Target, a DUF559 domain-containing protein from a Dehalococcoidia bacterium: MAPPFVPQSGDNVGDARRLRRRLTRTERLLWAELRARRFHDLKFRRQHPIENFVVDFYCHNANLIVEIDGGVHRTPEARERDASRQEFLEGSGYRVLRIPAELVESDLPAALEIIRQATLTPDPSPTGRREH

Starting design, a 93-residue minibinder: MKVTVDVEVNKEIDVFGHELPVDVDGTVIVDGDDYEVDDLDVLVFAYLKNGEPFRQNQDPDGKAPAQVPEEYAKEIVKKGMEVAIERAKELLQ

Predicted structure:
């Protein structure tokens, strides 16, 4: 059986270990609160594969994707890719919530309350996607 | 009496002779000599053969990622459960 990865001997294992250090502080802050059903007994996954994407956090109970958003500091190209990604995921039946990274770092309880509200509503769209 | 242990471990696991860094999270339920792992989360850190970084959770109850053969993904989950149990035993000593 051949692994799908580059052989993990020699220097390749060191490179793979360094990927952990690239997890952002924002991602670590949220995961500490969401892991192990700590958040209202809801199961969250991190770096979860959905379709052809890897999403920051996913809650199956609420069919909710939570993405950490770099905000207005992103390039126009990055904003366009993010909008296309979100449109595709929502068109596939997932609910997508984007949380500013700055909010997570400066006011984690407020970010968590936004997430909690999203898990309680059928169509959480902080970007104005609610229609009915 | 059941004891519930919350585990969070970073470790390297051996999967079919290949060493993989992982972060394992989970809840281990201990009942005497019986161990059950609930809410297992195994985040894998690797590089795909095309050179791209691979950083994806292995969901024990879901489908394997498209780039990972199912038998390989099942072995990762099995090893993650063993890591979680080992950590729980260390914490309870």

The site had an arginine-rich side, where target Arg17, Arg20, Arg35, Arg37, Arg38, Arg45 and Arg46 formed salt bridges with the binder, mostly with its strands. It also offered nonpolar surface at target Pro3, Pro4 and Phe5 in the N-terminal tail, and at target Leu19 and Leu23. Below, residues belong to the binder unless marked as the target's.

Every structure and binding outcome here was computed, not measured.

## Variant 1

With p.Pro21Trp/p.Asp23Trp, the modelled complex seemed far more loosely bound than the start. In strand 2, Pro21 had rested on target Ala16 and Arg17, and Asp23 had paired with target Arg20 and Arg46. No reliable pose emerged, but two bulky rings plausibly crowded this patch while removing a complementary charge.

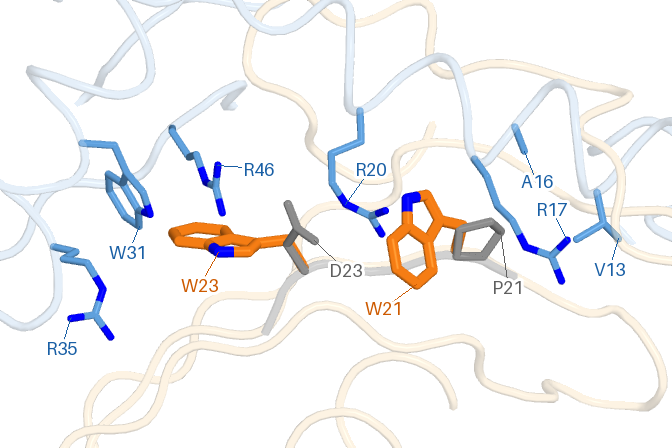
The p.Pro21Trp/p.Asp23Trp edits are laid onto the earlier pose, with old side chains gray, new ones orange and target residues, including Ala16, Arg17 and Arg20, blue. Each close-up shows one of several predicted models, with close polar atoms joined by dashes; only those that persist from model to model count as bonds in the text.

## Variant 2

As far as binding the target went, p.Glu8Asn/p.Leu48Ser was predicted to be highly detrimental. Glu8 in strand 1 had lain against target Arg35, and Leu48 in strand 3 against target Phe5. Their shorter replacements only grazed those partners, and Asp23 lost its salt bridge to target Arg20. Either edit could have been responsible.

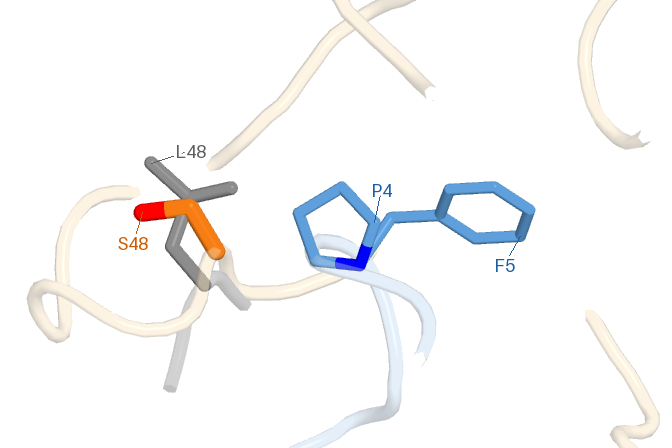
The p.Leu48Ser edit appears beside target Pro4 and Phe5, with the old binder laid onto the new pose.

## Variant 3

The p.Asp6Glu/p.His18Glu/p.Asp25Tyr variant showed much poorer predicted binding and could not be placed with confidence. Asp6 had paired with target Arg35 and Arg38, and His18 had touched target Pro3. Asp25, in strand 2, had bridged target Arg35 and Arg46 while hydrogen-bonding to target Trp31, a network that uncharged tyrosine probably could not sustain.

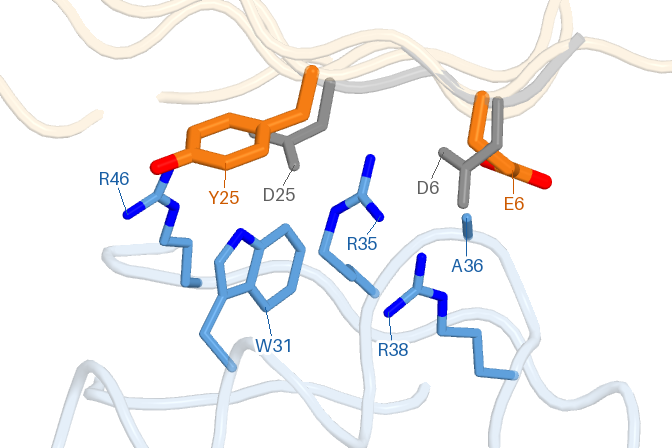
The p.Asp6Glu/p.Asp25Tyr edits are laid onto the earlier pose near target Trp31, Arg35, Arg38 and Arg46.

## Variant 4

After p.Phe45Glu/p.Leu48Pro/p.Arg55Gln, affinity was expected to decrease sharply. Phe45 had covered target Leu19, Arg20 and Leu23, Leu48 had met target Phe5, and Arg55 had leaned on target Leu23. The new pose was uncertain. Proline lacks a backbone hydrogen-bond donor and may have disturbed strand 3, though the other edits were suspects too.

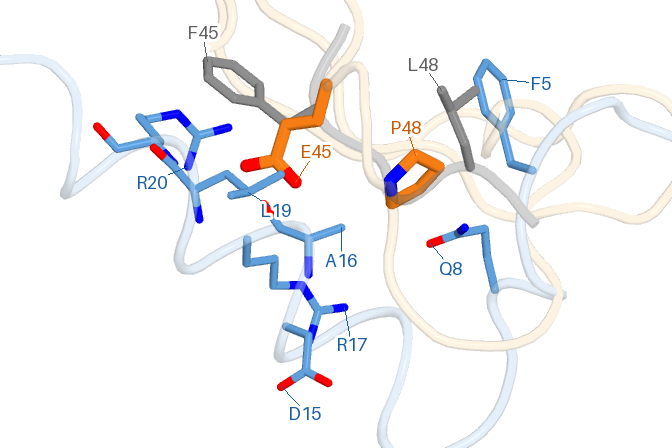
The p.Phe45Glu/p.Leu48Pro edits are laid onto the earlier pose near target Phe5, Leu19 and Arg20.

## Variant 5

With p.Glu12Gln/p.Leu43Tyr/p.Lys49Ser, the predicted complex seemed much more loosely bound. Glu12 had paired with target Arg17, Leu43 had fitted against target Arg46 and Gln47, and Lys49 had lain along target Pro4 and Phe5. Tyrosine may have been too large for its place in strand 3, but there was no dependable pose to check.

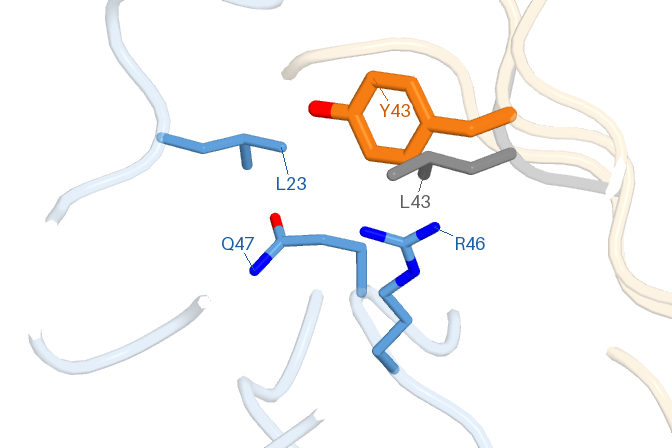
The p.Leu43Tyr edit is laid onto the earlier pose near target Leu23, Arg46 and Gln47.

## Variant 6

For target binding, p.Glu19Thr/p.Arg55Asp was computed to be strongly detrimental. Glu19 in strand 2 had touched target Val13, and Arg55 in strand 4 had reached target Leu23. The variant found no convincing pose. Aspartate shortened the side chain and reversed its charge near target Glu27, which could have caused repulsion.

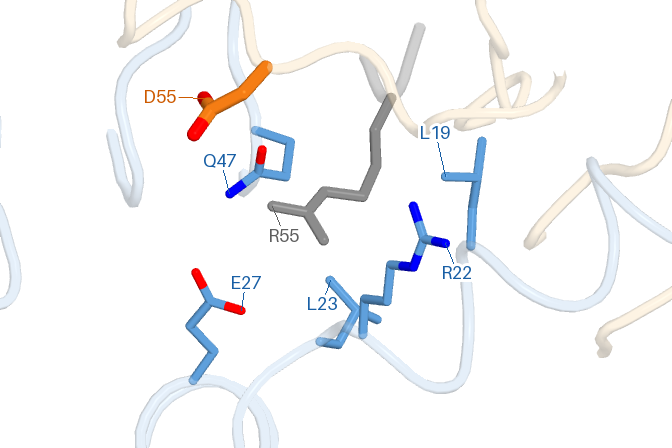
The p.Arg55Asp edit is laid onto the earlier pose near target Leu23, Glu27 and Gln47.

## Variant 7

The p.Phe45Trp/p.Ala46Ile/p.Lys49Phe variant showed poorer modelled binding. The binder shifted, and Trp45 met target Ala16 and Arg20, leaving the two leucines. Ile46 added target Val6 to its contact with target Phe5, while Phe49 left target Pro4 and Phe5 and merely brushed target Pro7. The added bulk seemed to displace the interface rather than fill it.

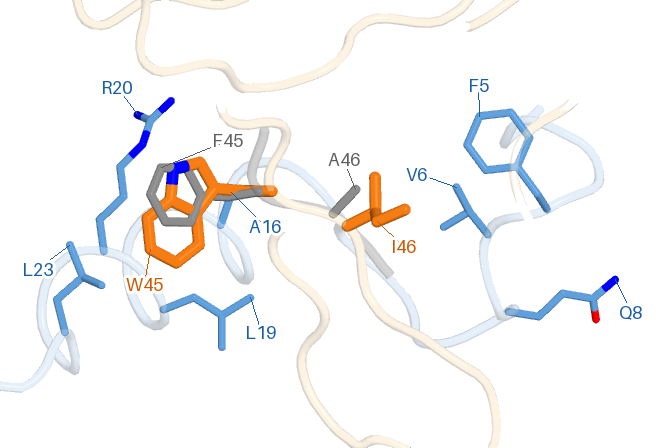
The p.Phe45Trp/p.Ala46Ile edits appear with target Phe5, Val6, Ala16 and Arg20.

## Variant 8

After p.Phe16Tyr/p.Glu19Lys/p.Gln58Phe, affinity was expected to increase, and this became the best design so far. In a loop, Tyr16 reached target Met1, where phenylalanine had had no steady partner. Position 19 moved from target Val13 to target Gln8, and position 58 still made no lasting contact. Asp39 and Asp41 gained salt bridges to target Lys43 and Arg46, respectively, although Asp23 lost its bridge to the latter. No single edit could be credited, and all three were carried forward.

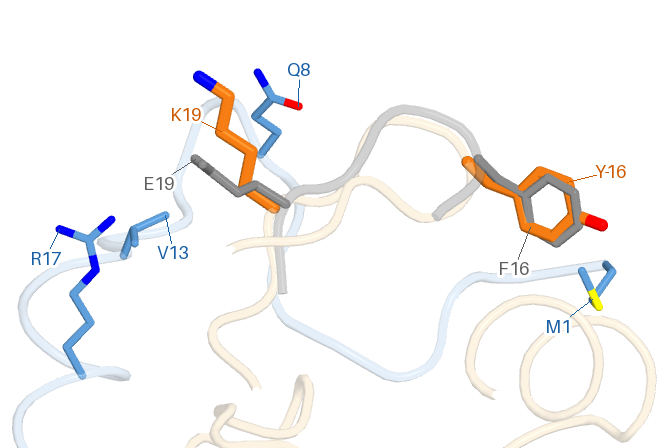
The p.Phe16Tyr/p.Glu19Lys edits appear with target Met1, Gln8 and Val13.

## Variant 9

With p.Val22Trp/p.Asp25Phe/p.Gln67Ile, the modelled complex seemed more loosely bound than the best design so far. Trp22 and Ile67 gained backbone hydrogen bonds to target Arg20 and Phe5, respectively. Phe25 still touched target Trp31, Arg35 and Arg46, but without aspartate's hydrogen bond and salt bridges, and Asp6, Val7 and Glu8 lost contacts with target Arg35. These losses probably outweighed the gains.

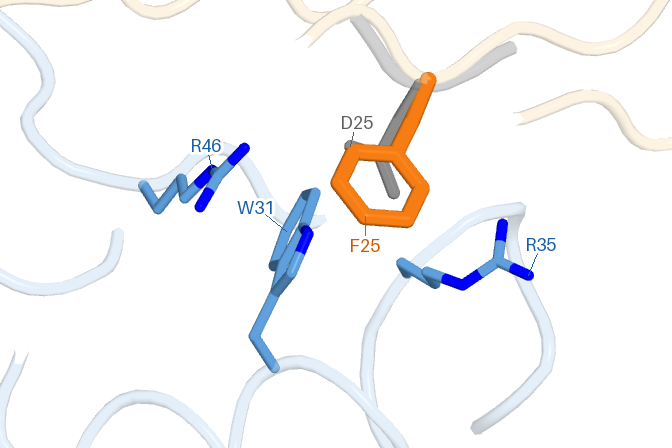
The p.Asp25Phe edit appears with target Trp31, Arg35 and Arg46.

## Variant 10

As far as predicted binding went, p.Glu8Tyr/p.Arg55His/p.Asn57Tyr was very detrimental. Arg55 had paired with target Glu27 and hydrogen-bonded to target Gln47 and the backbone of target Arg22, while Asn57 had bonded backbone to backbone with target Gln47. In a shifted pose, His55 and Tyr57 made none of these bonds, and position 8 left target Arg35. Strand 4 had apparently lost an anchor.

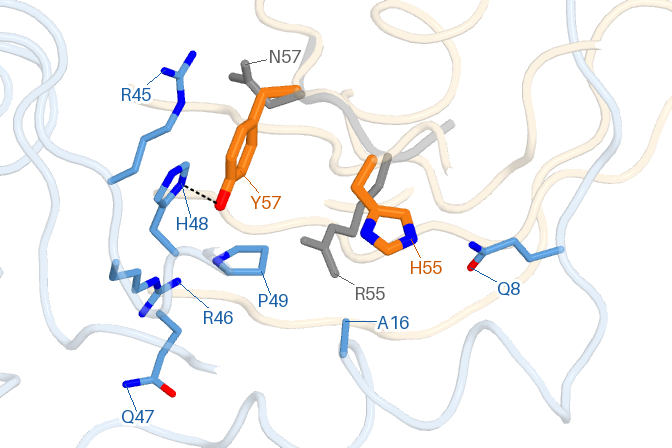
The p.Arg55His/p.Asn57Tyr edits appear near target Ala16, Arg45, Gln47 and His48, with the old binder laid onto the new pose.

## Variant 11

The p.Tyr47Pro/p.Glu71Arg variant showed poorer computed binding. Tyr47 had joined the backbone of target Val6 and rested on target Asp15 and Leu19. Pro47 bonded to target Gln8 instead and lost the leucine, while Leu20 and Ala46 let go of target Phe5, suggesting an unfavorable realignment of the tail. In the helix, position 71 also lost target Met1.

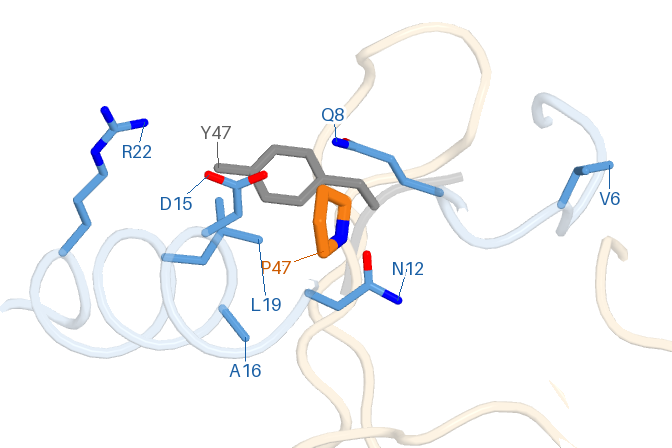
The p.Tyr47Pro edit appears with target Val6, Gln8, Asp15 and Leu19.

## Variant 12

After p.Ala46Trp/p.Gln56Ser, affinity was predicted to decrease. Trp46 kept target Phe5, added target Asn12 and Ala16, and hydrogen-bonded to the backbone of target Val6. However, Ser56 lost glutamine's contact with target Val54, and the salt bridges to target Arg17 and Glu27 disappeared. Extra contacts at one position apparently did not compensate for losses elsewhere.

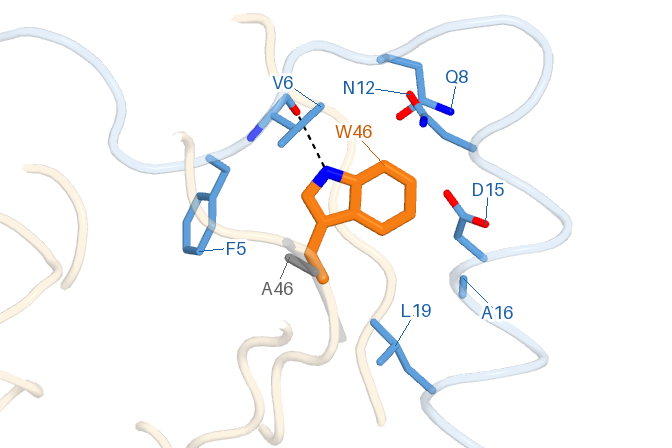
The p.Ala46Trp edit appears with target Phe5, Val6, Asn12 and Ala16.

## Variant 13

With p.Glu12Tyr/p.Phe45Ile/p.Asn57Ser, the modelled complex seemed about as tightly bound, and the edits were not kept. Tyr12 gave up the salt bridge to target Arg17, and Ile45 retained only target Arg20. Ser57 preserved the backbone bond to target Gln47, which suggested that a small polar side chain sufficed there.

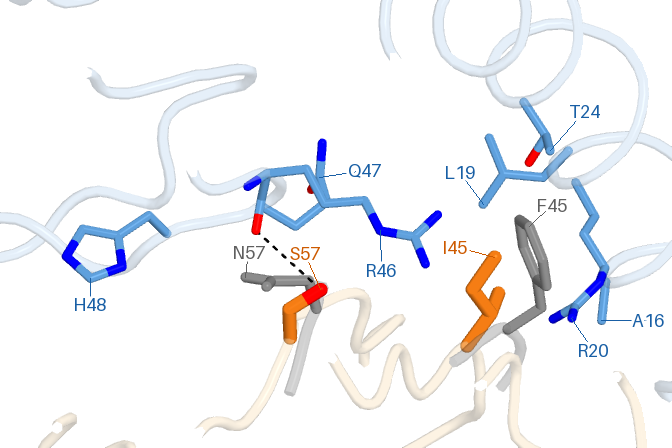
The p.Phe45Ile/p.Asn57Ser edits appear with target Arg20, Arg46 and Gln47.

## Variant 14

For target binding, p.Phe45Lys/p.Asp59Asn was predicted to be roughly neutral and was not kept. Lys45 held none of phenylalanine's contacts, and Asn59, in a loop, touched target Arg45 without the former salt bridge. New bridges from Asp23 to target Arg46 and Asp41 to target Arg45 may have compensated. Phe45 seemed less essential than its packing had suggested.

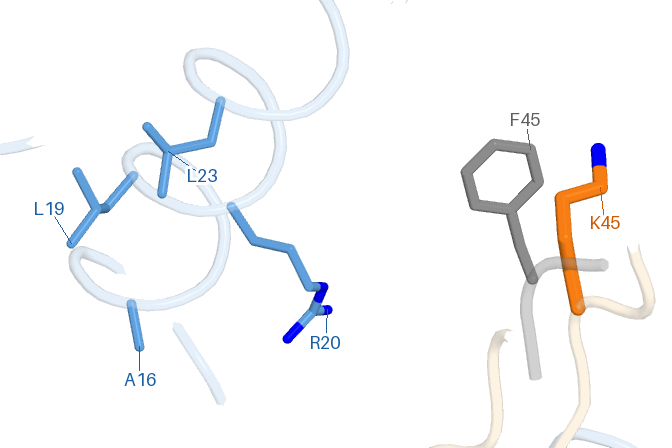
The p.Phe45Lys edit appears with target Leu19, Arg20 and Leu23.

## Variant 15

The p.Leu48Glu/p.Lys49Pro/p.Val68Leu variant showed essentially unchanged predicted binding and was set aside. All three new side chains touched target Phe5, though Pro49 lost lysine's hydrogen bonds to the backbone of target Pro3 and Pro4. His18 and Ala46 picked up target Val6 and Pro7, respectively, so the tail seemed able to trade one set of contacts for another.

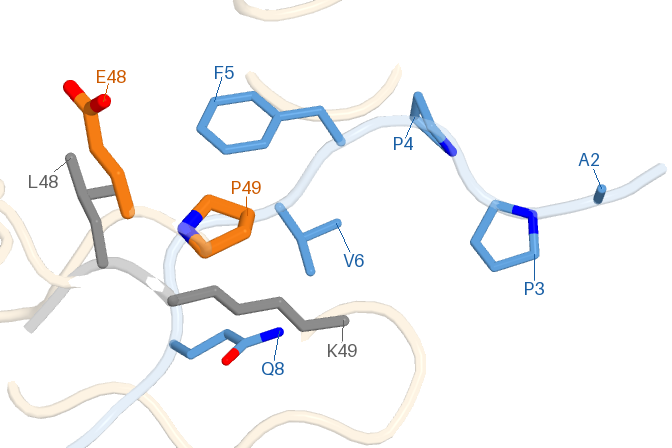
The p.Leu48Glu/p.Lys49Pro edits appear with target Pro3, Pro4 and Phe5.

## Variant 16

After p.Asp6Met/p.Tyr47Leu/p.Pro65Val, affinity was expected to fall. Met6 exchanged salt bridges to target Arg35 and Arg38 for contact with target Ala36, and Val65 lost its loop's contact with target Pro49. Leu47 kept tyrosine's partners, making the other two edits the likelier causes, though neither was tested alone.

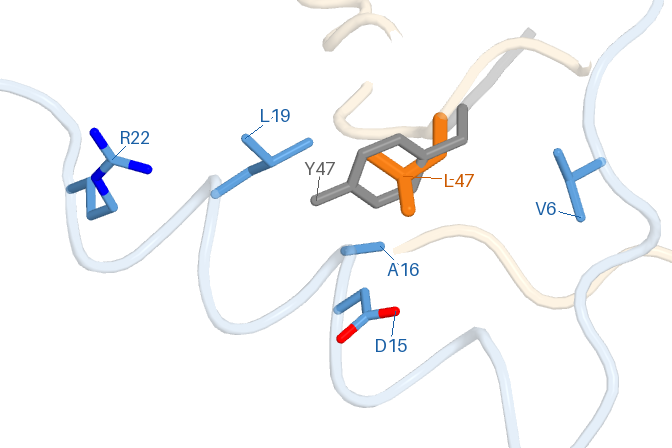
The p.Tyr47Leu edit appears with target Val6, Asp15 and Leu19.

## Variant 17

With p.Asn10Glu/p.Leu48Arg, the predicted complex seemed more tightly bound, and both edits joined the best design so far. Glu10 in strand 1 lay against target Arg20 as asparagine had, and its charge may have suited that basic patch even without a salt bridge. Arg48 only skimmed the tail, where leucine had pressed on target Phe5. Asp23 regained its bridge to target Arg46, and Asp41 switched from that residue to target Lys43. The edited residues' own contacts did not explain the gain.

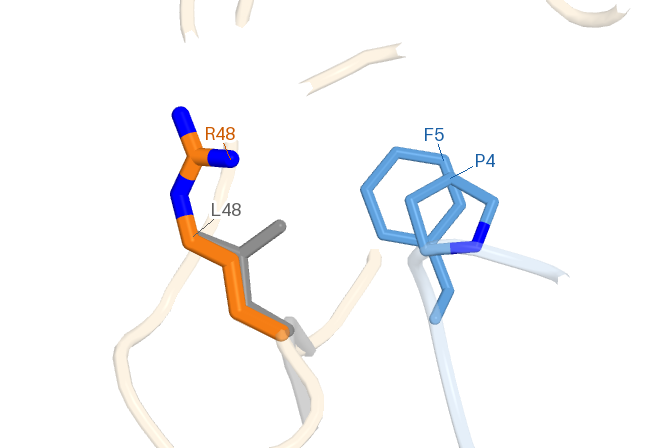
The p.Leu48Arg edit appears with target Pro4 and Phe5.

## Variant 18

As far as modelled binding went, p.Glu12Tyr/p.Asp59Glu was detrimental. Glu59 kept the salt bridge to target Arg45, but Tyr12 lost the one to target Arg17, and Asp39 the one to target Arg37. Tyr12 had been tolerated in variant 13, so its cost may have depended on context, or the longer Glu59 may have contributed.

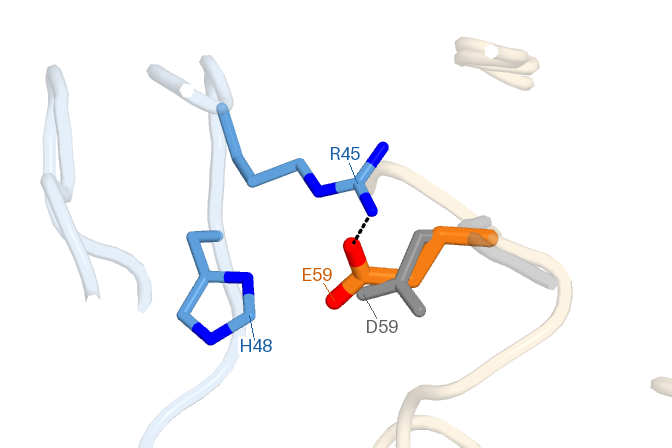
The p.Asp59Glu edit appears with target Arg45 and His48.

## The final design

The overall best was variant 17: MKVTVDVEVEKEIDVYGHKLPVDVDGTVIVDGDDYEVDDLDVLVFAYRKNGEPFRQNFDPDGKAPAQVPEEYAKEIVKKGMEVAIERAKELLQ

It carried p.Asn10Glu/p.Phe16Tyr/p.Glu19Lys/p.Leu48Arg/p.Gln58Phe and was predicted to bind far better than the start, with a confidently modelled interface.

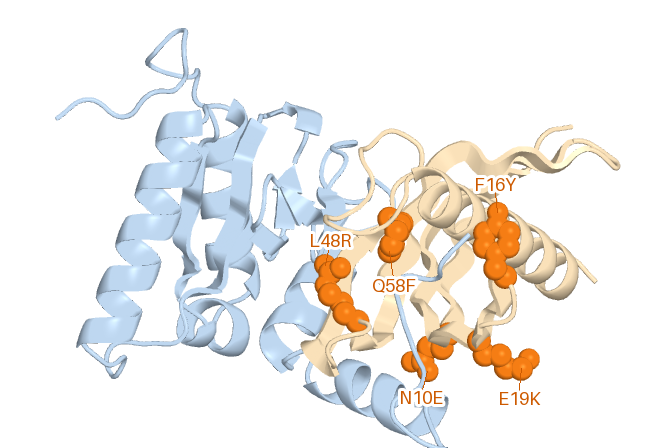
The final complex shows the target in pale blue, the binder in pale orange and the side chains changed from the start as orange spheres.

The predictions favored acidic strands facing the target's basic side: Asp6 at target Arg35 and Arg38, Asp23 at target Arg20 and Arg46, and Asp25 among target Trp31, Arg35 and Arg46, supported by Glu8, Glu10, Asp39 and Asp41. In strand 4, they favored the long, hydrogen-bonding Arg55 and a small polar residue at position 57, its backbone paired with target Gln47. In strand 3, they favored keeping Leu43, a small Ala46 against target Phe5, and Tyr47 with its backbone bond to target Val6. Positions 45, 48 and 49 accepted quite different side chains in some combinations.

The predictions argued against exchanging the acids at 6, 8, 23 and 25 for uncharged residues, adding bulk at 21, 43, 46 or 57, replacing Arg55, and placing proline at 47 or 48. Because every variant combined edits, each of these preferences remained an inference.